Scientist: The target is H0018 from bacteriophage VT1-Sakai: MANPNILNVTSIIGNSLTVAVGTSATQLASNAASSGKVFKINSILIANIDGTSAADVTVNIYSAAALGGTGLAIASTISVPADASLIVTDKTTSFYLLENQSIGAIAGTASDLVATISFEEIT

The starting design is a 76-residue minibinder: SDPELEQFLQKIRQKYPNDEDVERFKESFSELLSEGAPREELEDFKSGVKNIKKDSYPEDKEKWKLILEYVKKRVQ

Modelled complex:
Amino acid sequence: MANPNILNVTSIIGNSLTVAVGTSATQLASNAASSGKVFKINSILIANIDGTSAADVTVNIYSAAALGGTGLAIASTISVPADASLIVTDKTTSFYLLENQSIGAIAGTASDLVATISFEEIT
Amino acid sequence: SDPELEQFLQKIRQKYPNDEDVERFKESFSELLSEGAPREELEDFKSGVKNIKKDSYPEDKEKWKLILEYVKKRVQ
Repeated sequence: MANPNILNVTSIIGNSLTVAVGTSATQLASNAASSGKVFKINSILIANIDGTSAADVTVNIYSAAALGGTGLAIASTISVPADASLIVTDKTTSFYLLENQSIGAIAGTASDLVATISFEEIT
Repeated sequence: SDPELEQFLQKIRQKYPNDEDVERFKESFSELLSEGAPREELEDFKSGVKNIKKDSYPEDKEKWKLILEYVKKRVQ
């Protein structure tokens, strides 16, 4: 199934999630192969909840669902200061996540970073 | 639930108790199995586990090696 025509959509479902980002790649969003959907990624926010230390974050877009294929960074080893937040993308830099693509985040330090992603599933 | 997955989880939870990566893996993979996901989605998942292992910091690599070995056997 191909990506839907965004000028003639049947459904738009808002979605968001908040997840702890570990030292292993953590999935933020996954658009399955042949889903018939495009996701419009509106924001990705990385909060450092450790009050003492900065922590590095990498955010990749992958060429297949479930962090498969090839990952290319939209943020690479960016230091998030203690108690601060990083905006990786927002509404002004929104992008589409097509069929068989996914987004993952990786932290340099366990238990410090929390990611929040907001997106629309468009059919 | 899937008996082969539960056997693997029992073994890996002994080594990595209350581990967030193990539990997220269980949730994701059990969903794929229960939905009867097509081969392409299973292959993508396997590729993802390879990437996670590759991209993990050293303290996580053995855990992901074990998960990947299981997934490779299950998705043949």

Colleague: The structures and the changes in binding are all computer predictions, not measurements.

Scientist: How does the binder fare with S47W/Y57A?

Colleague: Predicted binding is greatly reduced. Originally, S47 in binder helix 3 rests against target G68 and hydrogen-bonds to the G69 backbone. Binder loop residue Y57 lies against target T23, I106 and G108, with a backbone-to-backbone hydrogen bond to T23. The candidate cannot be placed reliably on the target. Tryptophan may crowd a close approach while alanine gives up aromatic packing, but their effects cannot be separated.

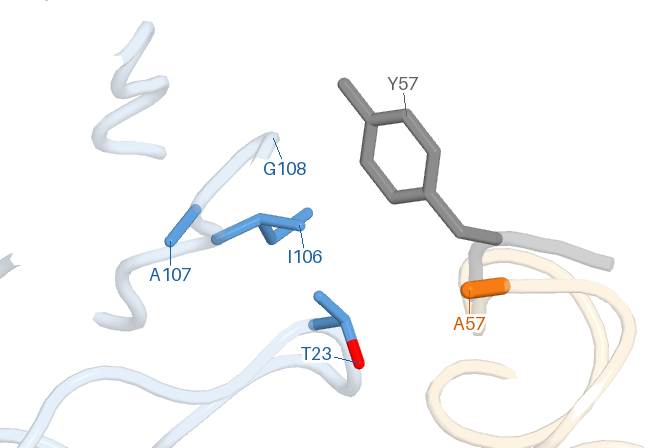
Y57A, with the old side chain in gray, the new one in orange, and target T23, I106 and G108 in blue. Dashes in these pictures mark polar contacts in a single prediction; some don't hold up in repeat predictions, and the text doesn't count them.

Scientist: What about D21K/N51R?

Colleague: It comes out far behind the starting design in the prediction. Binder D21, in helix 2, hydrogen-bonds to target S24, and binder N51, in helix 3, to the target backbone at L67 and G69. With both replaced, no dependable arrangement emerges. Long, positively charged side chains may overshoot partners that short polar ones reach comfortably.

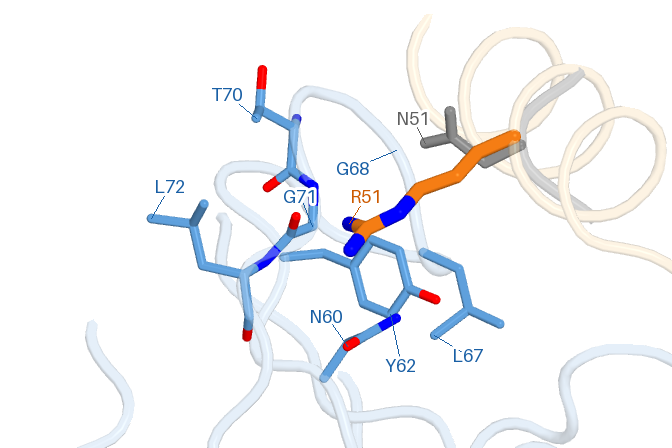
N51R, overlaid on the earlier design's pose, near target Y62, L67 and G68.

Scientist: And I52A alone?

Colleague: Predicted binding is reduced. I52, in binder helix 3, makes a hydrophobic contact with target L67, and the alanine version has an uncertain placement. A lone methyl group probably cannot cover the leucine as isoleucine does.

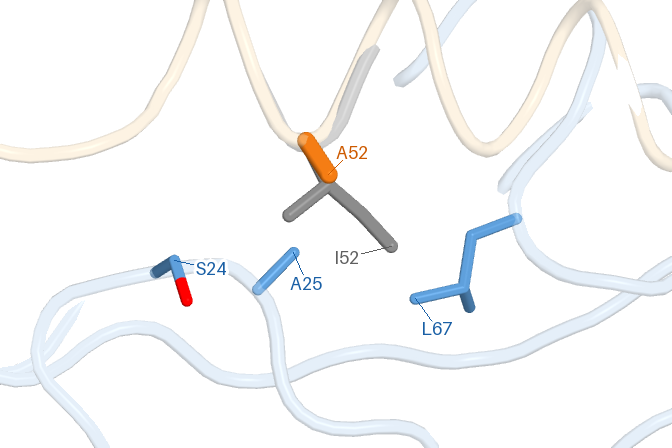
I52A beside target S24, A25 and L67.

Scientist: What does D55A do?

Colleague: It falls behind in the prediction, so the starting design remains the incumbent. D55, in binder helix 3, leans on target I106, whereas the alanine's contacts cannot be assigned with confidence. The position seems to benefit from more reach or polarity than alanine offers.

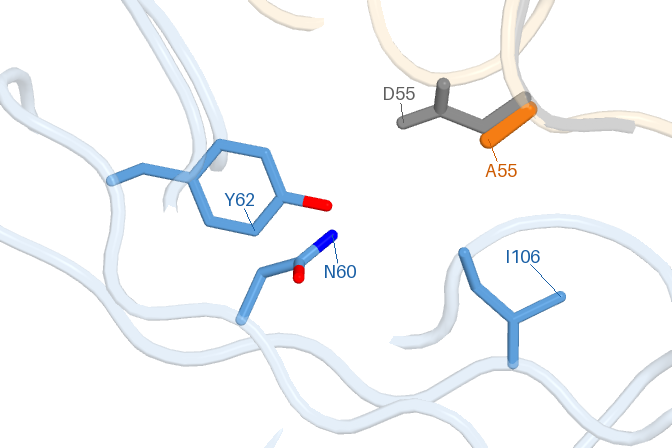
D55A with target N60, Y62 and I106.

Scientist: How does S28R compare?

Colleague: Predicted binding is improved, and this becomes the incumbent. S28, in binder helix 2, has no consistent partner, but arginine extends far enough to lie against target Q27. Elsewhere, binder F45 gains contact with target A66, while binder D55 loses its packing against target I106. The longer side chain plausibly helps by engaging surface that serine cannot reach.

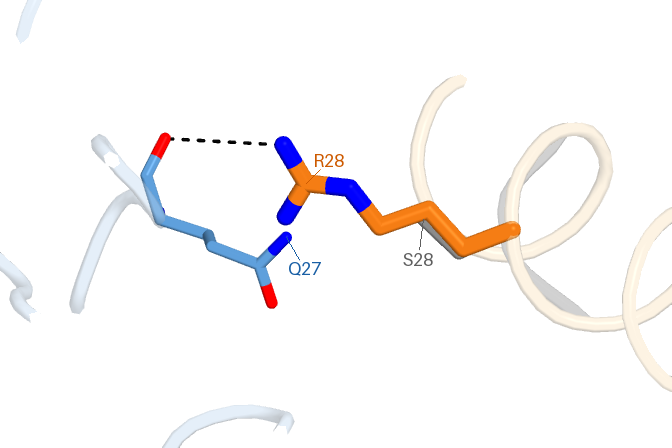
S28R next to target Q27.

Scientist: Suppose E41D/Y57K is added to that.

Colleague: The candidate comes out ahead in the prediction, and both mutations are kept. Position 41, in binder helix 3, only grazes target A32 and A33 with either acid. In the loop, the tyrosine lies against target T23 and G108; lysine keeps the T23 contact and hydrogen-bonds to the G108 backbone. That suits a side chain with a hydrocarbon stem and a tip that donates hydrogen bonds, though neither mutation can take sole credit.

Hydrogen bonds also form from binder R24 to target T26, and from binder R28 to target Q27 and the A66 backbone. Meanwhile, binder S56 loses its packing with target S24, and binder D60 its bond to target T23.

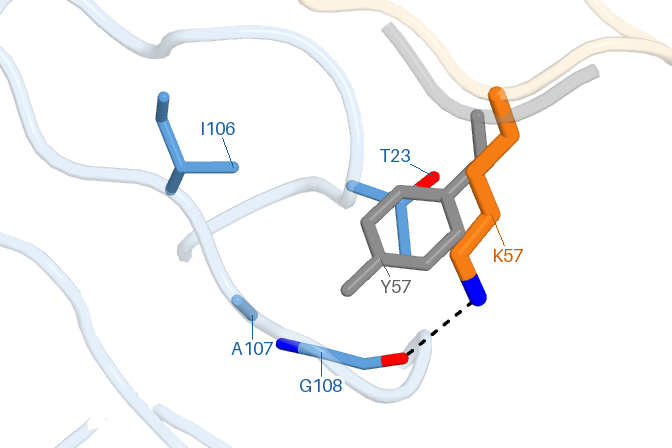
Y57K among target T23, I106 and G108.

Scientist: What happens with E40W?

Colleague: Predicted binding drops sharply. E40, in binder helix 3, sits against target A33, and with tryptophan the binder has no well-defined position. A broad, rigid ring may fit poorly where a flexible acid does well.

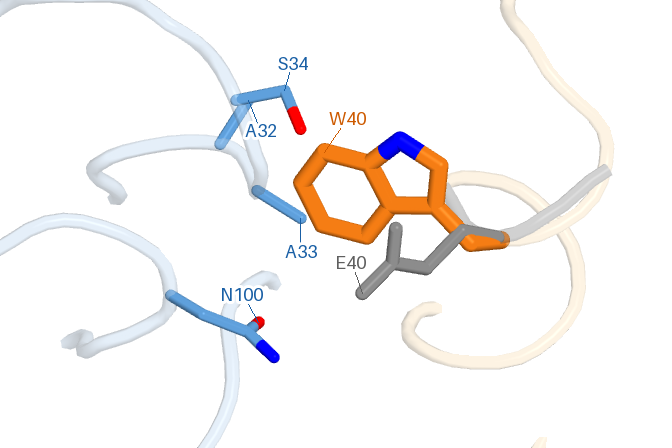
E40W, superimposed on the earlier design's pose, near target A32, A33 and N100.

Scientist: And R24K?

Colleague: It lands far behind the incumbent in the prediction. R24, in binder helix 2, hydrogen-bonds to target T26 and the A20 backbone, and lysine keeps both partners, so the contacts do not explain the loss. Arginine's flat guanidinium group may offer better bonding geometry, but that is a guess.

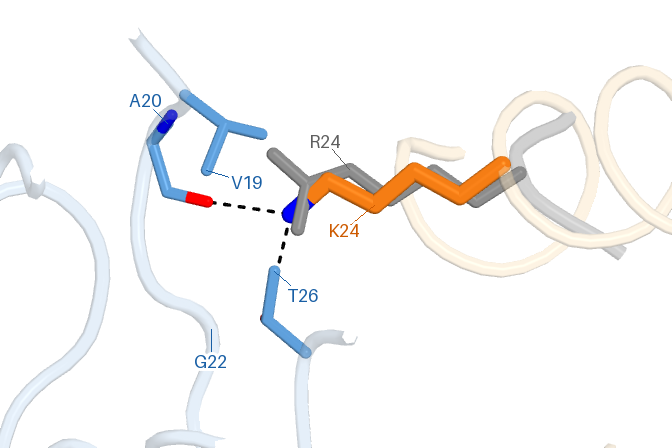
R24K facing target V19, A20, G22 and T26.

Scientist: How about E40N?

Colleague: Predicted binding is much reduced. The glutamate's contact with target A33 gives way to an uncertain complex. Since both small asparagine and large tryptophan do badly, bulk alone cannot be the explanation. Glutamate's charge or particular reach may matter.

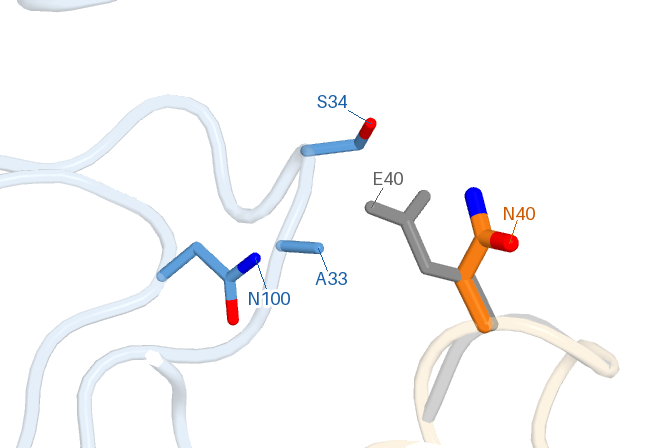
E40N, laid over the earlier design's pose, beside target A33, S34 and N100.

Scientist: What comes of R28S/E40I?

Colleague: It trails by a wide margin in the prediction, with no trustworthy placement. Serine is presumably too short for the bonds that binder R28 makes to target Q27 and A66, and isoleucine replaces the acid beside target A33 with a branched hydrocarbon. Earlier candidates make both mutations suspect.

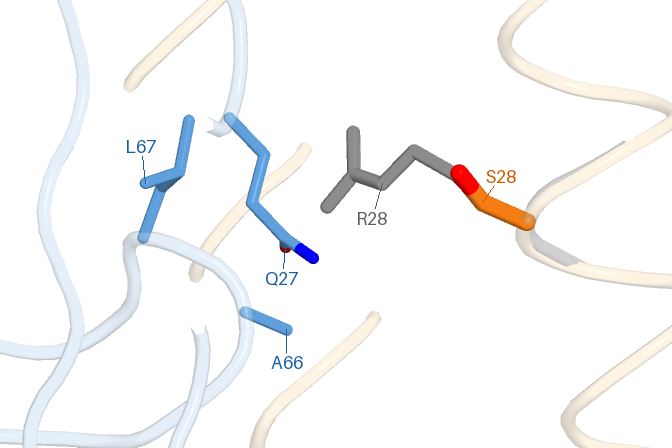
R28S with target Q27, A66 and L67.

Scientist: And R24K/G48S?

Colleague: Predicted binding is greatly reduced. In the incumbent, R24 bonds to target A20 and T26, while G48, in binder helix 3, skims target A66, L67 and G68. The candidate's contacts are unresolved. Serine could crowd that spot, but R24K is already very costly alone, so this says little about G48S.

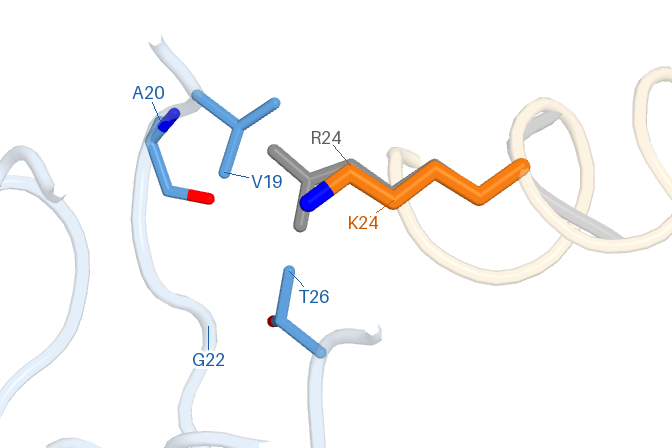
R24K, set on the earlier design's pose, near target A20 and T26.

Scientist: Where does D44Q/D60E stand?

Colleague: Far behind in the prediction. D44, in binder helix 3, rests on target A65, and D60, in binder helix 4, only brushes target T23 and S24. After the mutations, the docking is unreliable. Both side chains lengthen and position 44 loses its charge, any of which might disturb the fit.

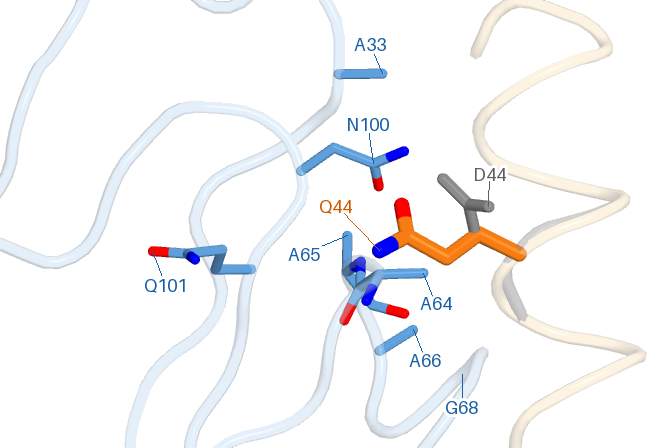
D44Q, overlaid on the earlier design's pose, near target A33, A65 and N100.

Scientist: What does V49T/D55E give?

Colleague: Predicted binding is improved, and the pair joins the incumbent. Both lie in binder helix 3, where position 49 has no lasting target contact before or after. D55 hardly reaches target I106, but glutamate settles against both I106 and Y62 and hydrogen-bonds to that tyrosine. Its extra methylene seems to supply the missing reach, although a contribution from V49T cannot be excluded.

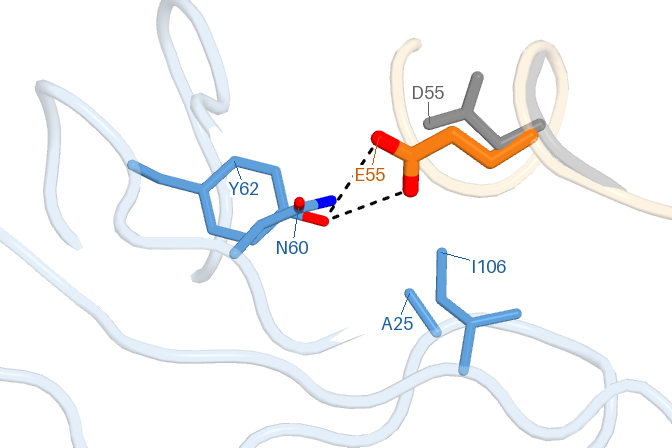
D55E beside target N60, Y62 and I106.

Scientist: How does E59K/L66I fare?

Colleague: Predicted binding falls steeply, and the binder's position becomes uncertain. Both residues are in binder helix 4, and neither consistently touches the target in the incumbent, so direct contacts offer no explanation.

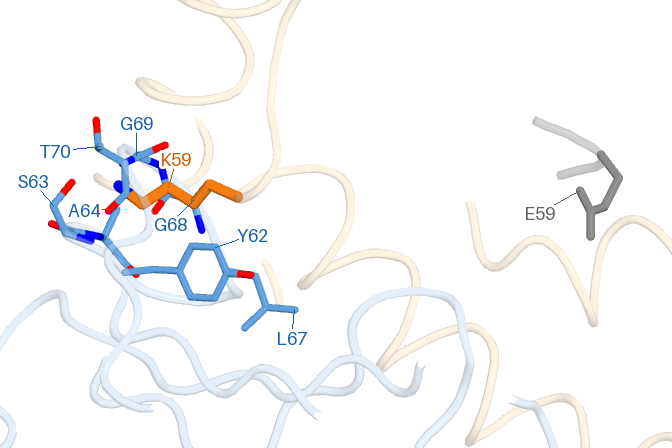
E59K, superimposed on the earlier design's pose, with target Y62, L67 and G69.

Scientist: What about D41N/S56E?

Colleague: The prediction puts it far behind. Binder D41 has only glancing contact with target A32 and A33, as does binder loop residue S56 with target S24, yet the candidate has no clear binding arrangement. Such light contacts explain little. Removing a negative charge at one site or adding a bulkier acid at the other might be responsible.

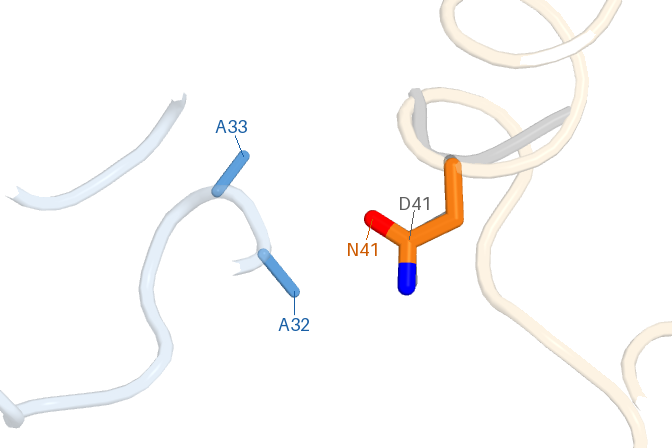
D41N, laid over the earlier design's pose, next to target A32 and A33.

Scientist: And R24W/D44S?

Colleague: Predicted binding is reduced. Tryptophan lies against target Q27 and gives up arginine's bonds to target A20 and T26. Binder R28 also loses its bonds to target Q27 and A66, perhaps displaced by the ring. Serine keeps the contact with target A65 and adds a hydrogen bond to target N100. Binder E40 bonds to N100 too, and binder D41 to the target A33 backbone. These gains along helix 3 apparently fail to offset the losses along helix 2.

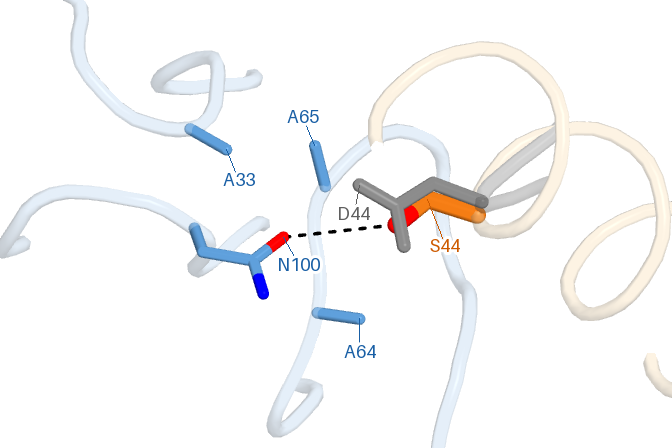
D44S among target A33, A64, A65 and N100.

Scientist: What does L66I do by itself?

Colleague: Predicted binding is essentially unchanged, and the incumbent stays. Neither leucine nor isoleucine at this helix 4 position holds a target contact. That points to E59K, alone or in combination, as the source of the earlier loss, possibly through its charge reversal.

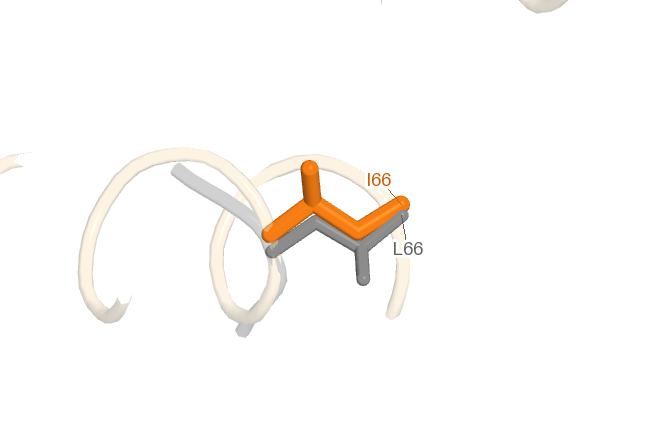
L66I, with no target residue close enough to be drawn.

Scientist: And Y70F?

Colleague: It comes out about level in the prediction and is not kept. Neither ring, in binder helix 4, engages the target steadily, which fits the hydroxyl being dispensable.

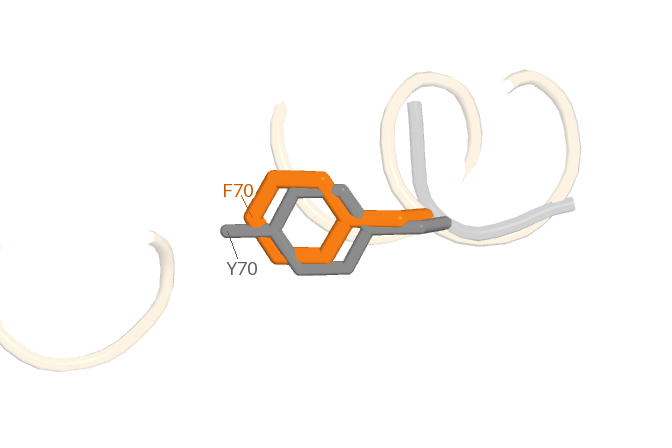
Y70F, with no target residue near enough to show.

Scientist: Which design is best overall?

Colleague: The one carrying S28R/E41D/V49T/D55E/Y57K. Its predicted binding is far better than the starting design's, and its interface is modelled with confidence. Its sequence is: SDPELEQFLQKIRQKYPNDEDVERFKERFSELLSEGAPREDLEDFKSGTKNIKKESKPEDKEKWKLILEYVKKRVQ

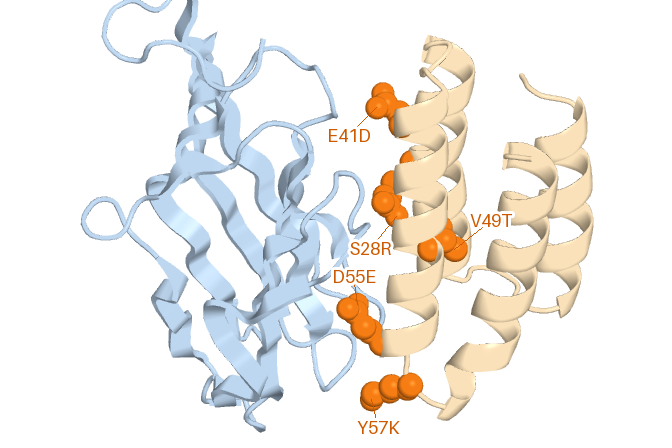
The final complex, with the target in pale blue, the binder in pale orange and the side chains changed from the start as orange spheres.

Scientist: So what does this target want from a binder?

Colleague: The predictions favor polar side chains of suitable length, often bonding to the target's backbone, supported by close packing. On binder helix 2, they favor arginine at 24 for target A20 and T26, and at 28 for target Q27 and A66. On helix 3, they favor glutamate at 40 against target A33 and isoleucine at 52 against target L67. Binder E55, reaching target Y62 and I106, and loop residue K57, reaching target T23 and G108, also look favorable, though each arrives with a second mutation.

The rest of the modelled interface pairs binder D21 and W64 with target S24, binder D44 and F45 with target A65 and A66, and the short polar binder residues S47 and N51 with the target backbone around G69. None of these is tested alone.

The predictions disfavor trimming 52 or 55 to alanine, replacing E40, and treating lysine as equivalent to R24. Paired mutations also suggest caution with larger side chains at 21, 44, 47 and 51, and with charge changes at 41, 56 and 59, even though those three make little or no contact with the target.